A walk along a minibinder for a plant repeat protein, one mutation at a time

The target was the pentacotripeptide-repeat region of a PRORP domain-containing protein from Asparagus officinalis, a stack of helices joined by loops. The binder was a minibinder of 93 residues. Their sequences were as follows.

Target sequence: MFPIIKICLGCYPTNYTLGSVLSACSSLCEIDFGKQIHGYLVKYGLELDTSIGNSLCGLYSKCGRLKLAAKAFQRIEDKNVISWTTIVLACGDNGNAELGLRMFADMLVENVQPNEFTLTSAMSLCCVAPDLCLGKQVYS

Starting binder sequence: SLSKEEKAERIKKLIKILEKKGVPFIKIDLEKGKFTFGSKDKEKAEKLGTIVLTLLVIDAMIDFMKKSKKPYAKEKLKILKKLKKKYEKELKN

A model of the two together, with the target as the first chain:
């Protein structure tokens, strides 16, 4: 696996191709290989790209590395709704509701409109906090 | 911290505003991560529904920060209250 991926990366991979490789690493939880790809991306400044940065954030979140996911998120030059949703979900998936809600507040401060995935994630984080789950009451 | 009854009253108040603006219901499926808004005007319903749901999250975050002993809680409360006023204004427009 590694030699084939290194050859592809050396053969001028696109940002889309690198995103796909990072997604595969996430599915397999190949953290060591993911870190090698991350080092390559930093060397060439590619970690600033929105699509690649979102994939890095997803990789580290899936592998239980929330601090690395947050660092990858911070490096993204132009954060979009997917970037913000990814880090909010990462916080929930990694058991840090407080950070997830702070990230959601920062998203609102930046005037990035939440989508339904962002909002459902934030509502779930409110349920993990000691407060009443607001989303379930709306269904009642 | 607010009681279950106080949180339910907040939700009912916001849903009543949606009803007055032509969005009579919101269905939320947290397990599927989906919203369904009742309205003939889907775009208007999604906008107003999103504003209301954002306000519910902001209120929950305010309640959480009021209980926090963390040194940043006071600053975050100020930001959240400002955001609440912003989204309340958008809901009235």
């Amino acid at each position: 696996m590694f030699p084939i991926i290194k050859i592809c990366l050396g053969c001028y991979p696109t940002n889309y191709t690198l995103g796909s490789v990072l997604s595969a690493c996430s599915s397999l939880c190949e953290i060591d290989f993911g870190k090698q790809i991350h080092g390559y991306l930093v060397k060439y400044g590619l970690e600033l790209d929105t699509s690649i940065g979102n994939s890095l954030c997803g990789l580290y979140s899936k592998c239980g590395r929330l601090k690395l996911a947050a660092k990858a998120f911070q490096r993204i030059e132009d954060k979009n709704v997917i970037s913000w949703t990814t880090i909010v979900l990462a916080c929930g998936d990694n058991g840090n509701a407080e950070l997830g809600l702070r990230m959601f507040a920062d998203m609102l401060v930046e005037n990035v409109q939440p989508n339904e995935f962002t909002l459902t994630s934030a509502m779930s984080l409110c349920c993990v906090a000691p407060d009443l789950c607001l989303g379930k009451q709306v269904y009642s | 911290s607010l009681s279950k009854e106080e949180k339910a009253e907040r939700i009912k108040k916001l849903i009543k505003i949606l009803e007055k603006k032509g969005v009579p219901f919101i269905k939320i499926d947290l397990e599927k991560g989906k919203f369904t808004f009742g309205s003939k005007d889907k775009e208007k319903a999604e906008k107003l529904g999103t504003i209301v749901l954002t306000l519910l999250v902001i209120d929950a975050m305010i309640d959480f920060m009021k209980k926090s002993k963390k040194p940043y809680a006071k600053e975050k409360l100020k930001i959240l209250k400002k955001l609440k006023k912003k989204y309340e204004k958008e809901l009235k427009n």

The binding effects described here, like the structures themselves, were computed; none was measured at the bench.

In the starting model, the binder's helix 2 lay along the middle of the interface. Its L53 and V57 sat against a greasy patch that included the target's L119, M123, F104 and A122, while T54 and I58 touched the target's L108, and M61 reached the target's L101, F104 and A105. On one side, the binder's first two strands met the target's E116, T120 and Y139. On the other, helix 3 brought polar groups: Y72 hydrogen-bonded to the target's E98, K76 formed a salt bridge with D106, and K86 hydrogen-bonded to N111. Each mutant below was compared with the reference, meaning the best design so far.

The first mutant carried two mutations, T50->I and L80->Y. On the binder's helix 2, T50 touched the target's L119; on helix 3, L80 only grazed the target's A105. In the T50->I, L80->Y variant, the binder's hold on the target was predicted to be stronger, and both mutations entered the reference. I50 kept the contact with L119, and Y80 now lay firmly against A105. The model lost Y72's contact with R102 and K76's salt bridge with D106, so the added nonpolar and aromatic surface may have outweighed those losses. The two mutations were not separated.

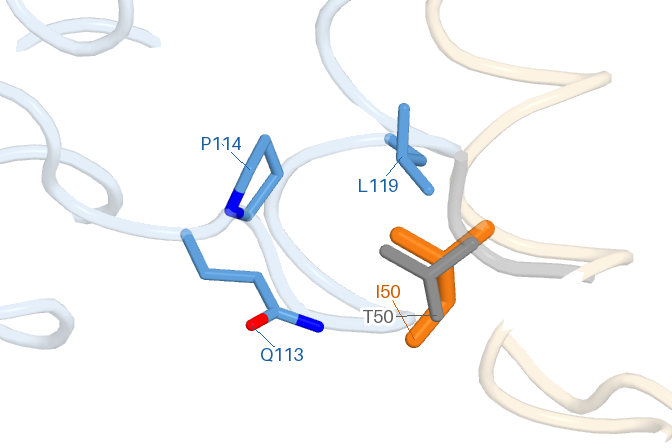
Close-up of T50->I, with the old side chain in gray, the new one in orange and the target's Q113, P114 and L119 in blue. Here and below, any dashes link polar atoms that lie close in one sampled model; some don't hold up in repeat predictions, and the text doesn't count them.

Next came A8->L, on the binder's helix 1, where A8 had no lasting contact with the target. A8->L: no predicted change in binding, so the reference stayed as it was. L8 found no steady partner either. Elsewhere, F25 settled against the target's Y139 and the binder's E46 came near E116, a pairing of like charges. A larger greasy side chain probably gains little where it has nothing to cover.

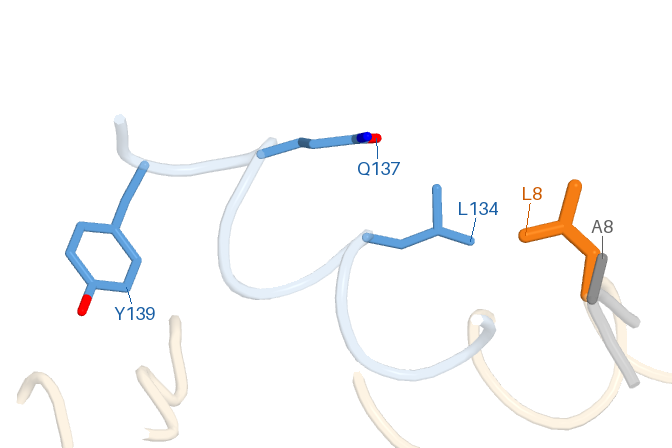
Close-up of A8->L, with the target's L134, Q137 and Y139.

The next mutation was K76->R, on helix 3. Since the salt bridge with D106 had disappeared from the reference model, K76 had held no steady contact. Computed for K76->R: tighter binding to the target, and R76 was carried forward. R76 lay against the target's R102 even though both are positively charged. Arginine's broad, flat end group may have allowed that contact in spite of the repulsion.

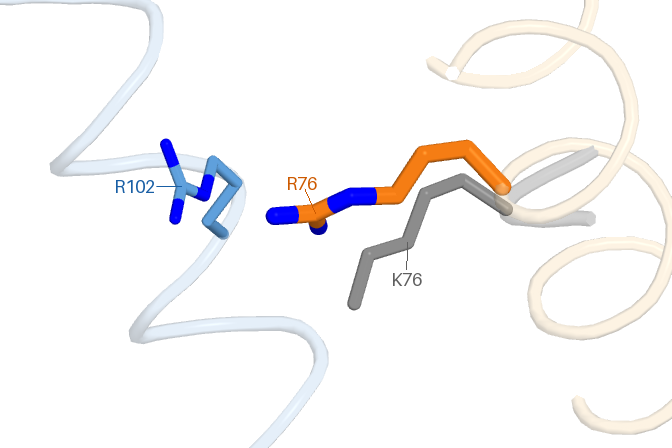
Close-up of K76->R, with the target's R102.

L83->F followed, also on helix 3. L83 nestled among the target's A105, L108 and V109. The L83->F mutation was predicted to compromise affinity for the target, and L83 was retained. F83 still touched L108 and V109 but lost A105. The bulkier, rigid ring may simply have fitted this small pocket less well than leucine.

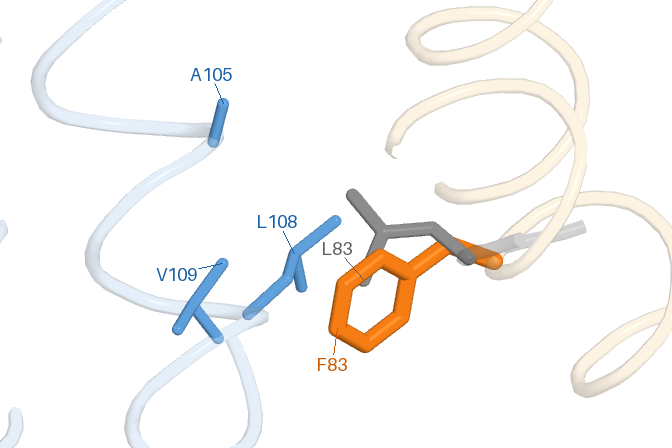
Close-up of L83->F, with the target's A105, L108 and V109.

I28->L was a subtle change on the binder's strand 1, where I28 touched the target's M123. If I28->L were engineered into this binder, the target would be expected to find it an unchanged partner; the reference kept I28. L28 made the same contact with M123, as might be expected of two greasy side chains of equal size.

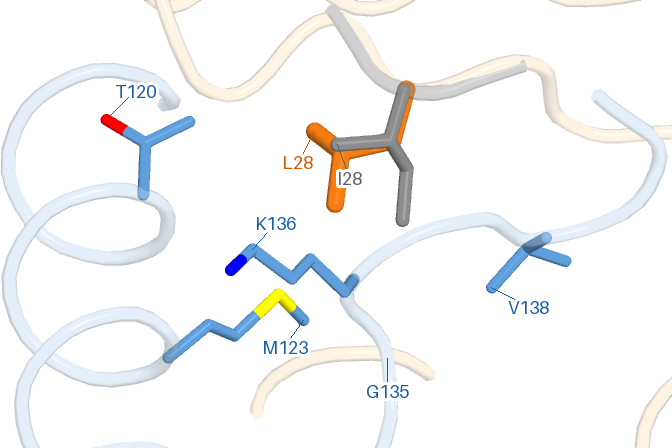
Close-up of I28->L, with the target's T120, M123, G135, K136 and V138.

Another mutant paired L30->V with L56->K. L30, in a loop of the binder, rested on the target's T120; L56, on helix 2, came only loosely near L132 and V138. The L30->V, L56->K variant's affinity for the target was estimated to be lower than that of the reference, so neither mutation was kept. V30 lost T120, and K56 made only a glancing approach to L134. I28 also let go of M123, and F35 of L119. The shorter V30 and the charged K56 both offered less greasy surface, but their shares of the loss could not be told apart.

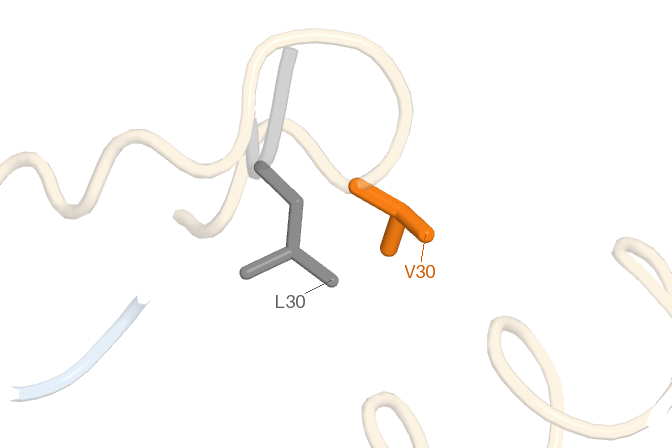
Close-up of L30->V, with the old binder laid onto the new pose and no target residue close enough to be drawn.

Position 76 was then revisited with R76->Y. R76 lay against the target's R102, like charge beside like charge. In the R76->Y variant, the binder's hold on the target was predicted to be weaker, and R76 stayed. This was despite apparent gains: Y76 touched R102 and A105 and hydrogen-bonded to D106, and Y72 regained R102. Meanwhile, M61 and L83 both lost A105, and L83 also lost V109. Disturbance of those greasy neighbors may have cost more than the new tyrosine supplied.

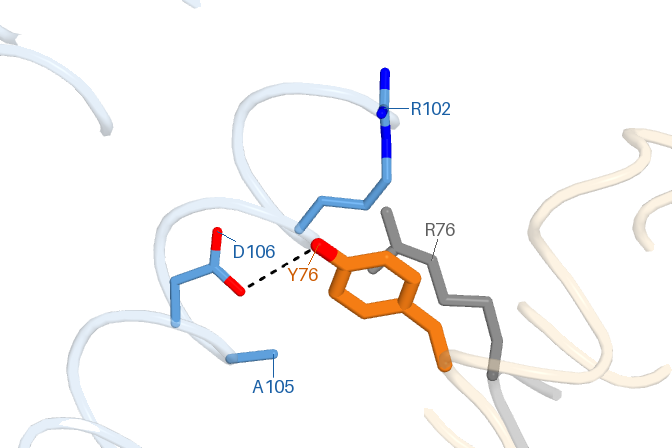
Close-up of R76->Y, with the target's R102, A105 and D106.

K67->R swapped one positive side chain for another near the end of helix 2, where K67 had no steady contact. K67->R: no change in binding was predicted, and K67 remained. R67 also stayed without a steady partner, although K7 on helix 1 now touched the target's D131. With the charge preserved and no contact made, a neutral result is unsurprising.

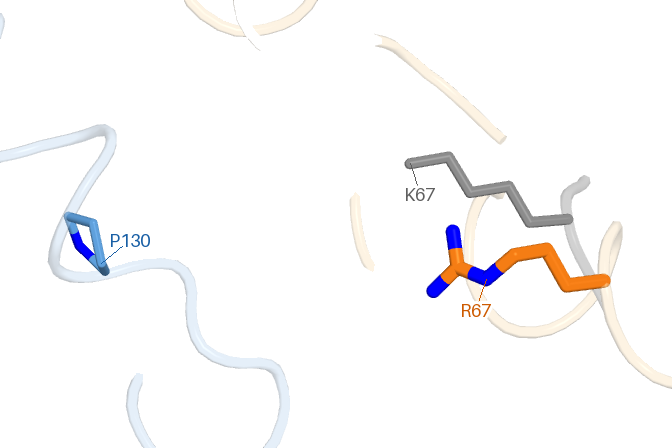
Close-up of K67->R, with the target's P130.

The following mutant combined F37->Y, on strand 2, with F64->I, on helix 2. Neither phenylalanine held a steady contact in the reference. Computed for F37->Y with F64->I: tighter binding to the target, and both mutations were carried forward. Y37 hydrogen-bonded to the target's E116, and I64 settled against C126. Tyrosine's hydroxyl gave E116 a polar partner that phenylalanine could not, which may have helped, but the two mutations were only tested together.

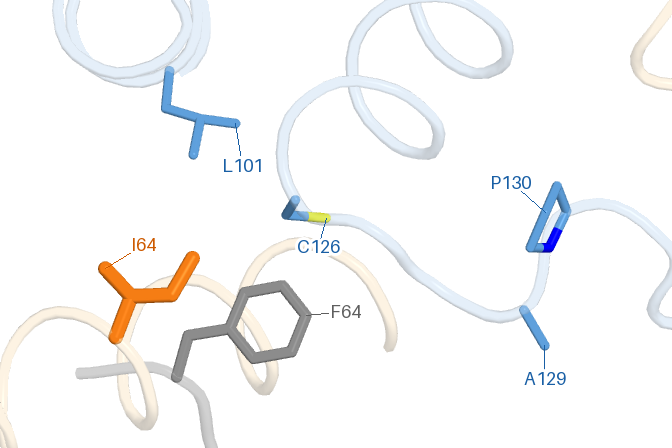
Close-up of F64->I, with the target's L101, C126, A129 and P130.

K4->P lay near the beginning of helix 1, where K4 touched nothing steadily. The K4->P mutation was predicted to spare affinity for the target, and the reference was left alone. P4 made no steady contact, while F35 picked up M123. Proline can disrupt the middle of a helix, but it is often tolerated near a helix's start, which may be why nothing was lost here.

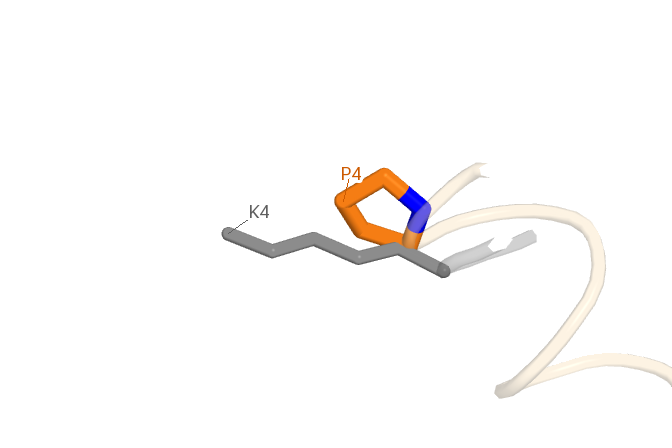
Close-up of K4->P, with no target residue close enough to be drawn.

K27->R and K86->Y were tried together. K27, on strand 1, had no steady contact in the reference, whereas K86, on helix 3, hydrogen-bonded to the target's N111. If K27->R and K86->Y were engineered into this binder, the target would be expected to find it an unchanged partner; neither was adopted. R27 touched C133, but Y86 lost N111, and I11 lost L132. Gains and losses may have balanced, though the pair does not show how much either mutation mattered.

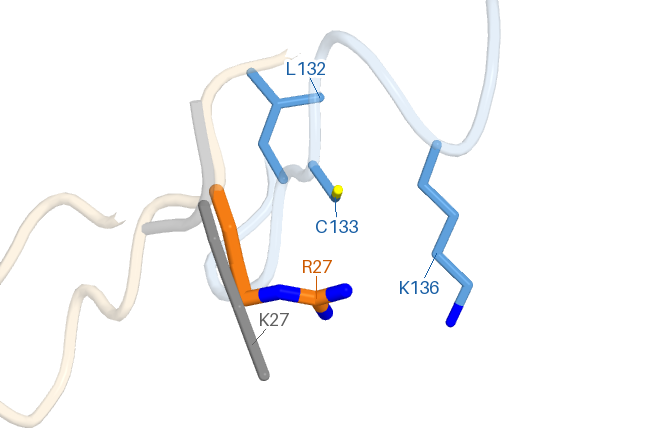
Close-up of K27->R, with the target's L132, C133 and K136.

E46->R reversed a charge on helix 2. E46 sat near the target's E116, negative beside negative. The E46->R variant's affinity for the target was estimated to be higher than that of the reference, and R46 was carried forward. R46 lay against E116 and formed a salt bridge with it. Replacing repulsion with attraction is the likely reason, although the whole pose also shifted and F35 lost L119.

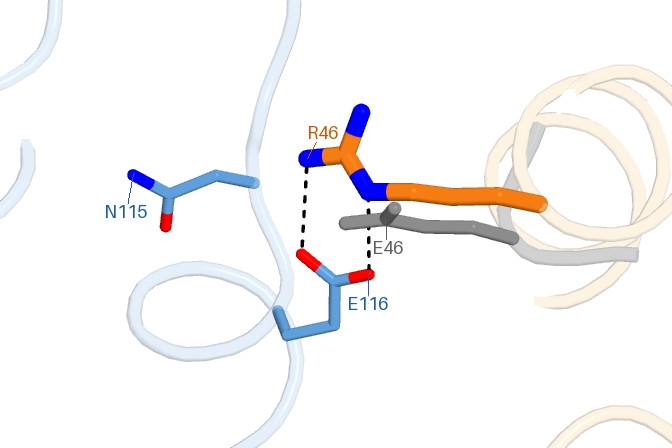
Close-up of E46->R, with the target's N115 and E116.

I28->M returned to strand 1, where I28 now had only loose contact with the target's M123, V138 and Y139. In the I28->M variant, the binder's hold on the target was predicted to be unchanged, and I28 stayed. M28 moved onto L132 and L56 gained V128, while M61 lost A105. One flexible greasy side chain for another seems to have made little net difference.

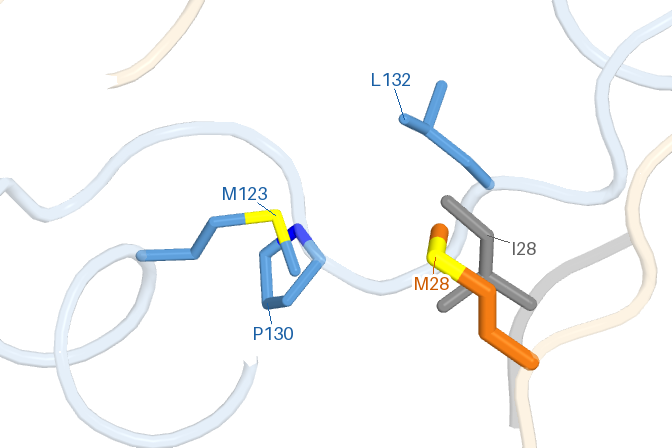
Close-up of I28->M, with the target's M123, P130 and L132.

L53->A was joined by K70->L. L53, on helix 2, touched the target's L119; K70, in a loop, passed loosely by E98. L53->A with K70->L: no change in binding was predicted, and both original residues were kept. A53 still met L119, and L70 remained only loosely near E98. The pose shifted: I15, P24 and F25 gained contacts with G135, K136 and C133, while R76 lost R102. Those rearrangements may have compensated for the smaller side chain, but the contacts do not settle it.

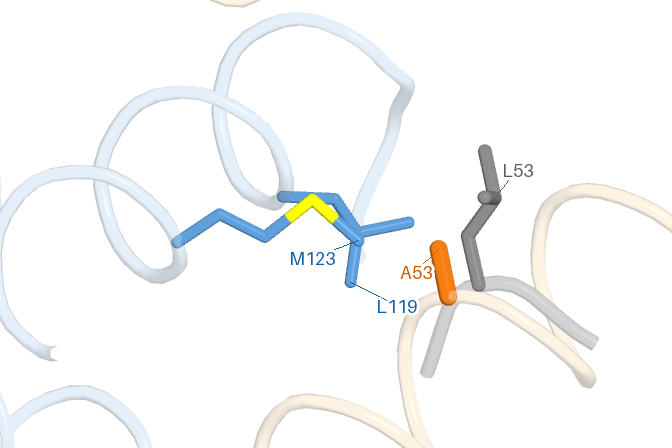
Close-up of L53->A, with the target's L119 and M123.

D29->K and R46->M came next as a pair. D29, on strand 1, had no steady contact, while R46 held its salt bridge with the target's E116. Computed for D29->K with R46->M: much weaker binding to the target, and the reference was unchanged. K29 touched nothing steadily, M46 lost E116, and Y37's hydrogen bond to E116 vanished too. New contacts from L2, F35 and I64 did not rescue the shifted pose. Methionine cannot replace arginine's charge, a plausible part of the loss, but D29->K may also have contributed.

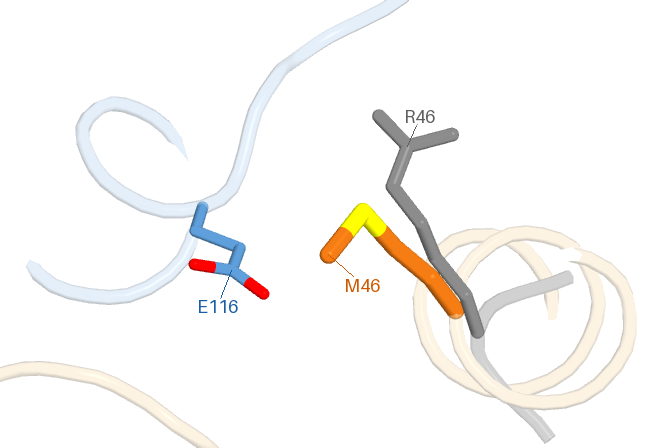
Close-up of R46->M, with the old binder laid onto the new pose and the target's E116.

The last mutant joined K27->R to Y72->H. K27 again had no steady contact, and Y72 hydrogen-bonded to the target's E98. The K27->R, Y72->H mutations were predicted to spare affinity for the target, and neither was adopted. R27 formed a salt bridge with D131 and touched C133, but H72 lost E98. K70 moved onto E98, and this may have softened the loss.

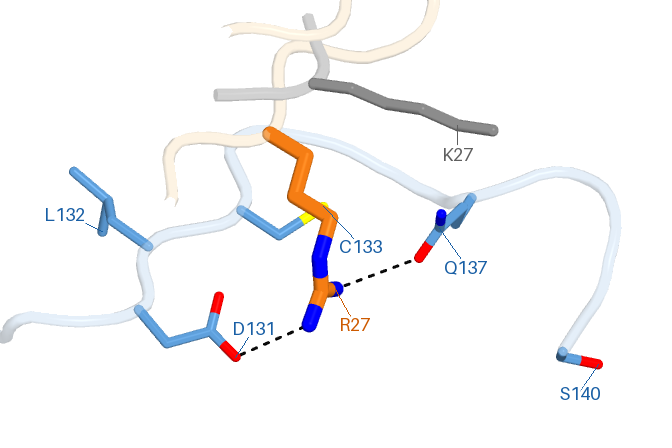
Close-up of K27->R, with the target's D131, L132, C133, Q137 and S140.

The best design was therefore the reference that carried T50->I, L80->Y, K76->R, F37->Y, F64->I and E46->R. It was predicted to bind far better than the starting design.

Final binder sequence: SLSKEEKAERIKKLIKILEKKGVPFIKIDLEKGKFTYGSKDKEKARKLGIIVLTLLVIDAMIDIMKKSKKPYAKERLKIYKKLKKKYEKELKN

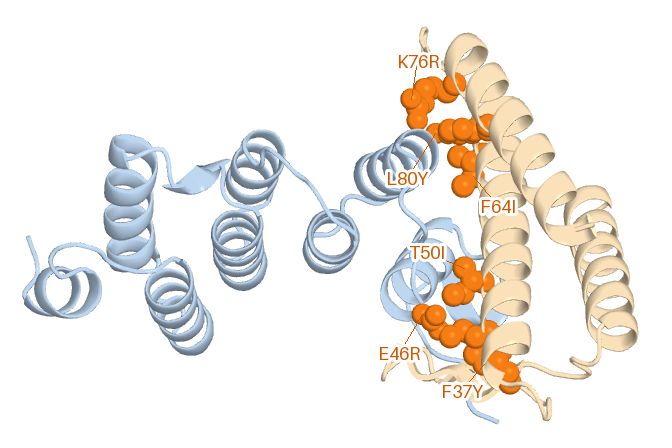
The whole final complex, with the target in pale blue, the binder in pale orange and the side chains that differ from the start as orange spheres.

For this target, the predictions favor a binder with a greasy helix at its center. In the final model, I50 and L53 met the target's L119, V57 filled the space among F104, A122, M123 and C126, and M61 covered L101, F104 and A105. Position 83 favored leucine over phenylalanine. Position 53 may tolerate a smaller side chain, though alanine was tried only alongside another mutation.

Around this core, charge should be matched to the target. E116 favored a positive partner at position 46, with Y37 adding a hydrogen bond; a negative residue at 46 was the poorer choice. Position 76 favored arginine over both lysine and tyrosine, and in the final model R76 touched R102 and also bridged to D106. Y80 against A105 belonged to a favorable pair, so its own value is uncertain, as is that of I64, whose contact with C126 was not among the final model's firm ones.

Position 28 accepted isoleucine, leucine or methionine, and changes at positions 4, 8 and 67, which lacked steady contacts, brought no predicted gain. The predictions advise against giving up the charge at 46 or crowding position 83, and suggest caution about trimming L30 or placing a charge at 56, since those last two were tested only together.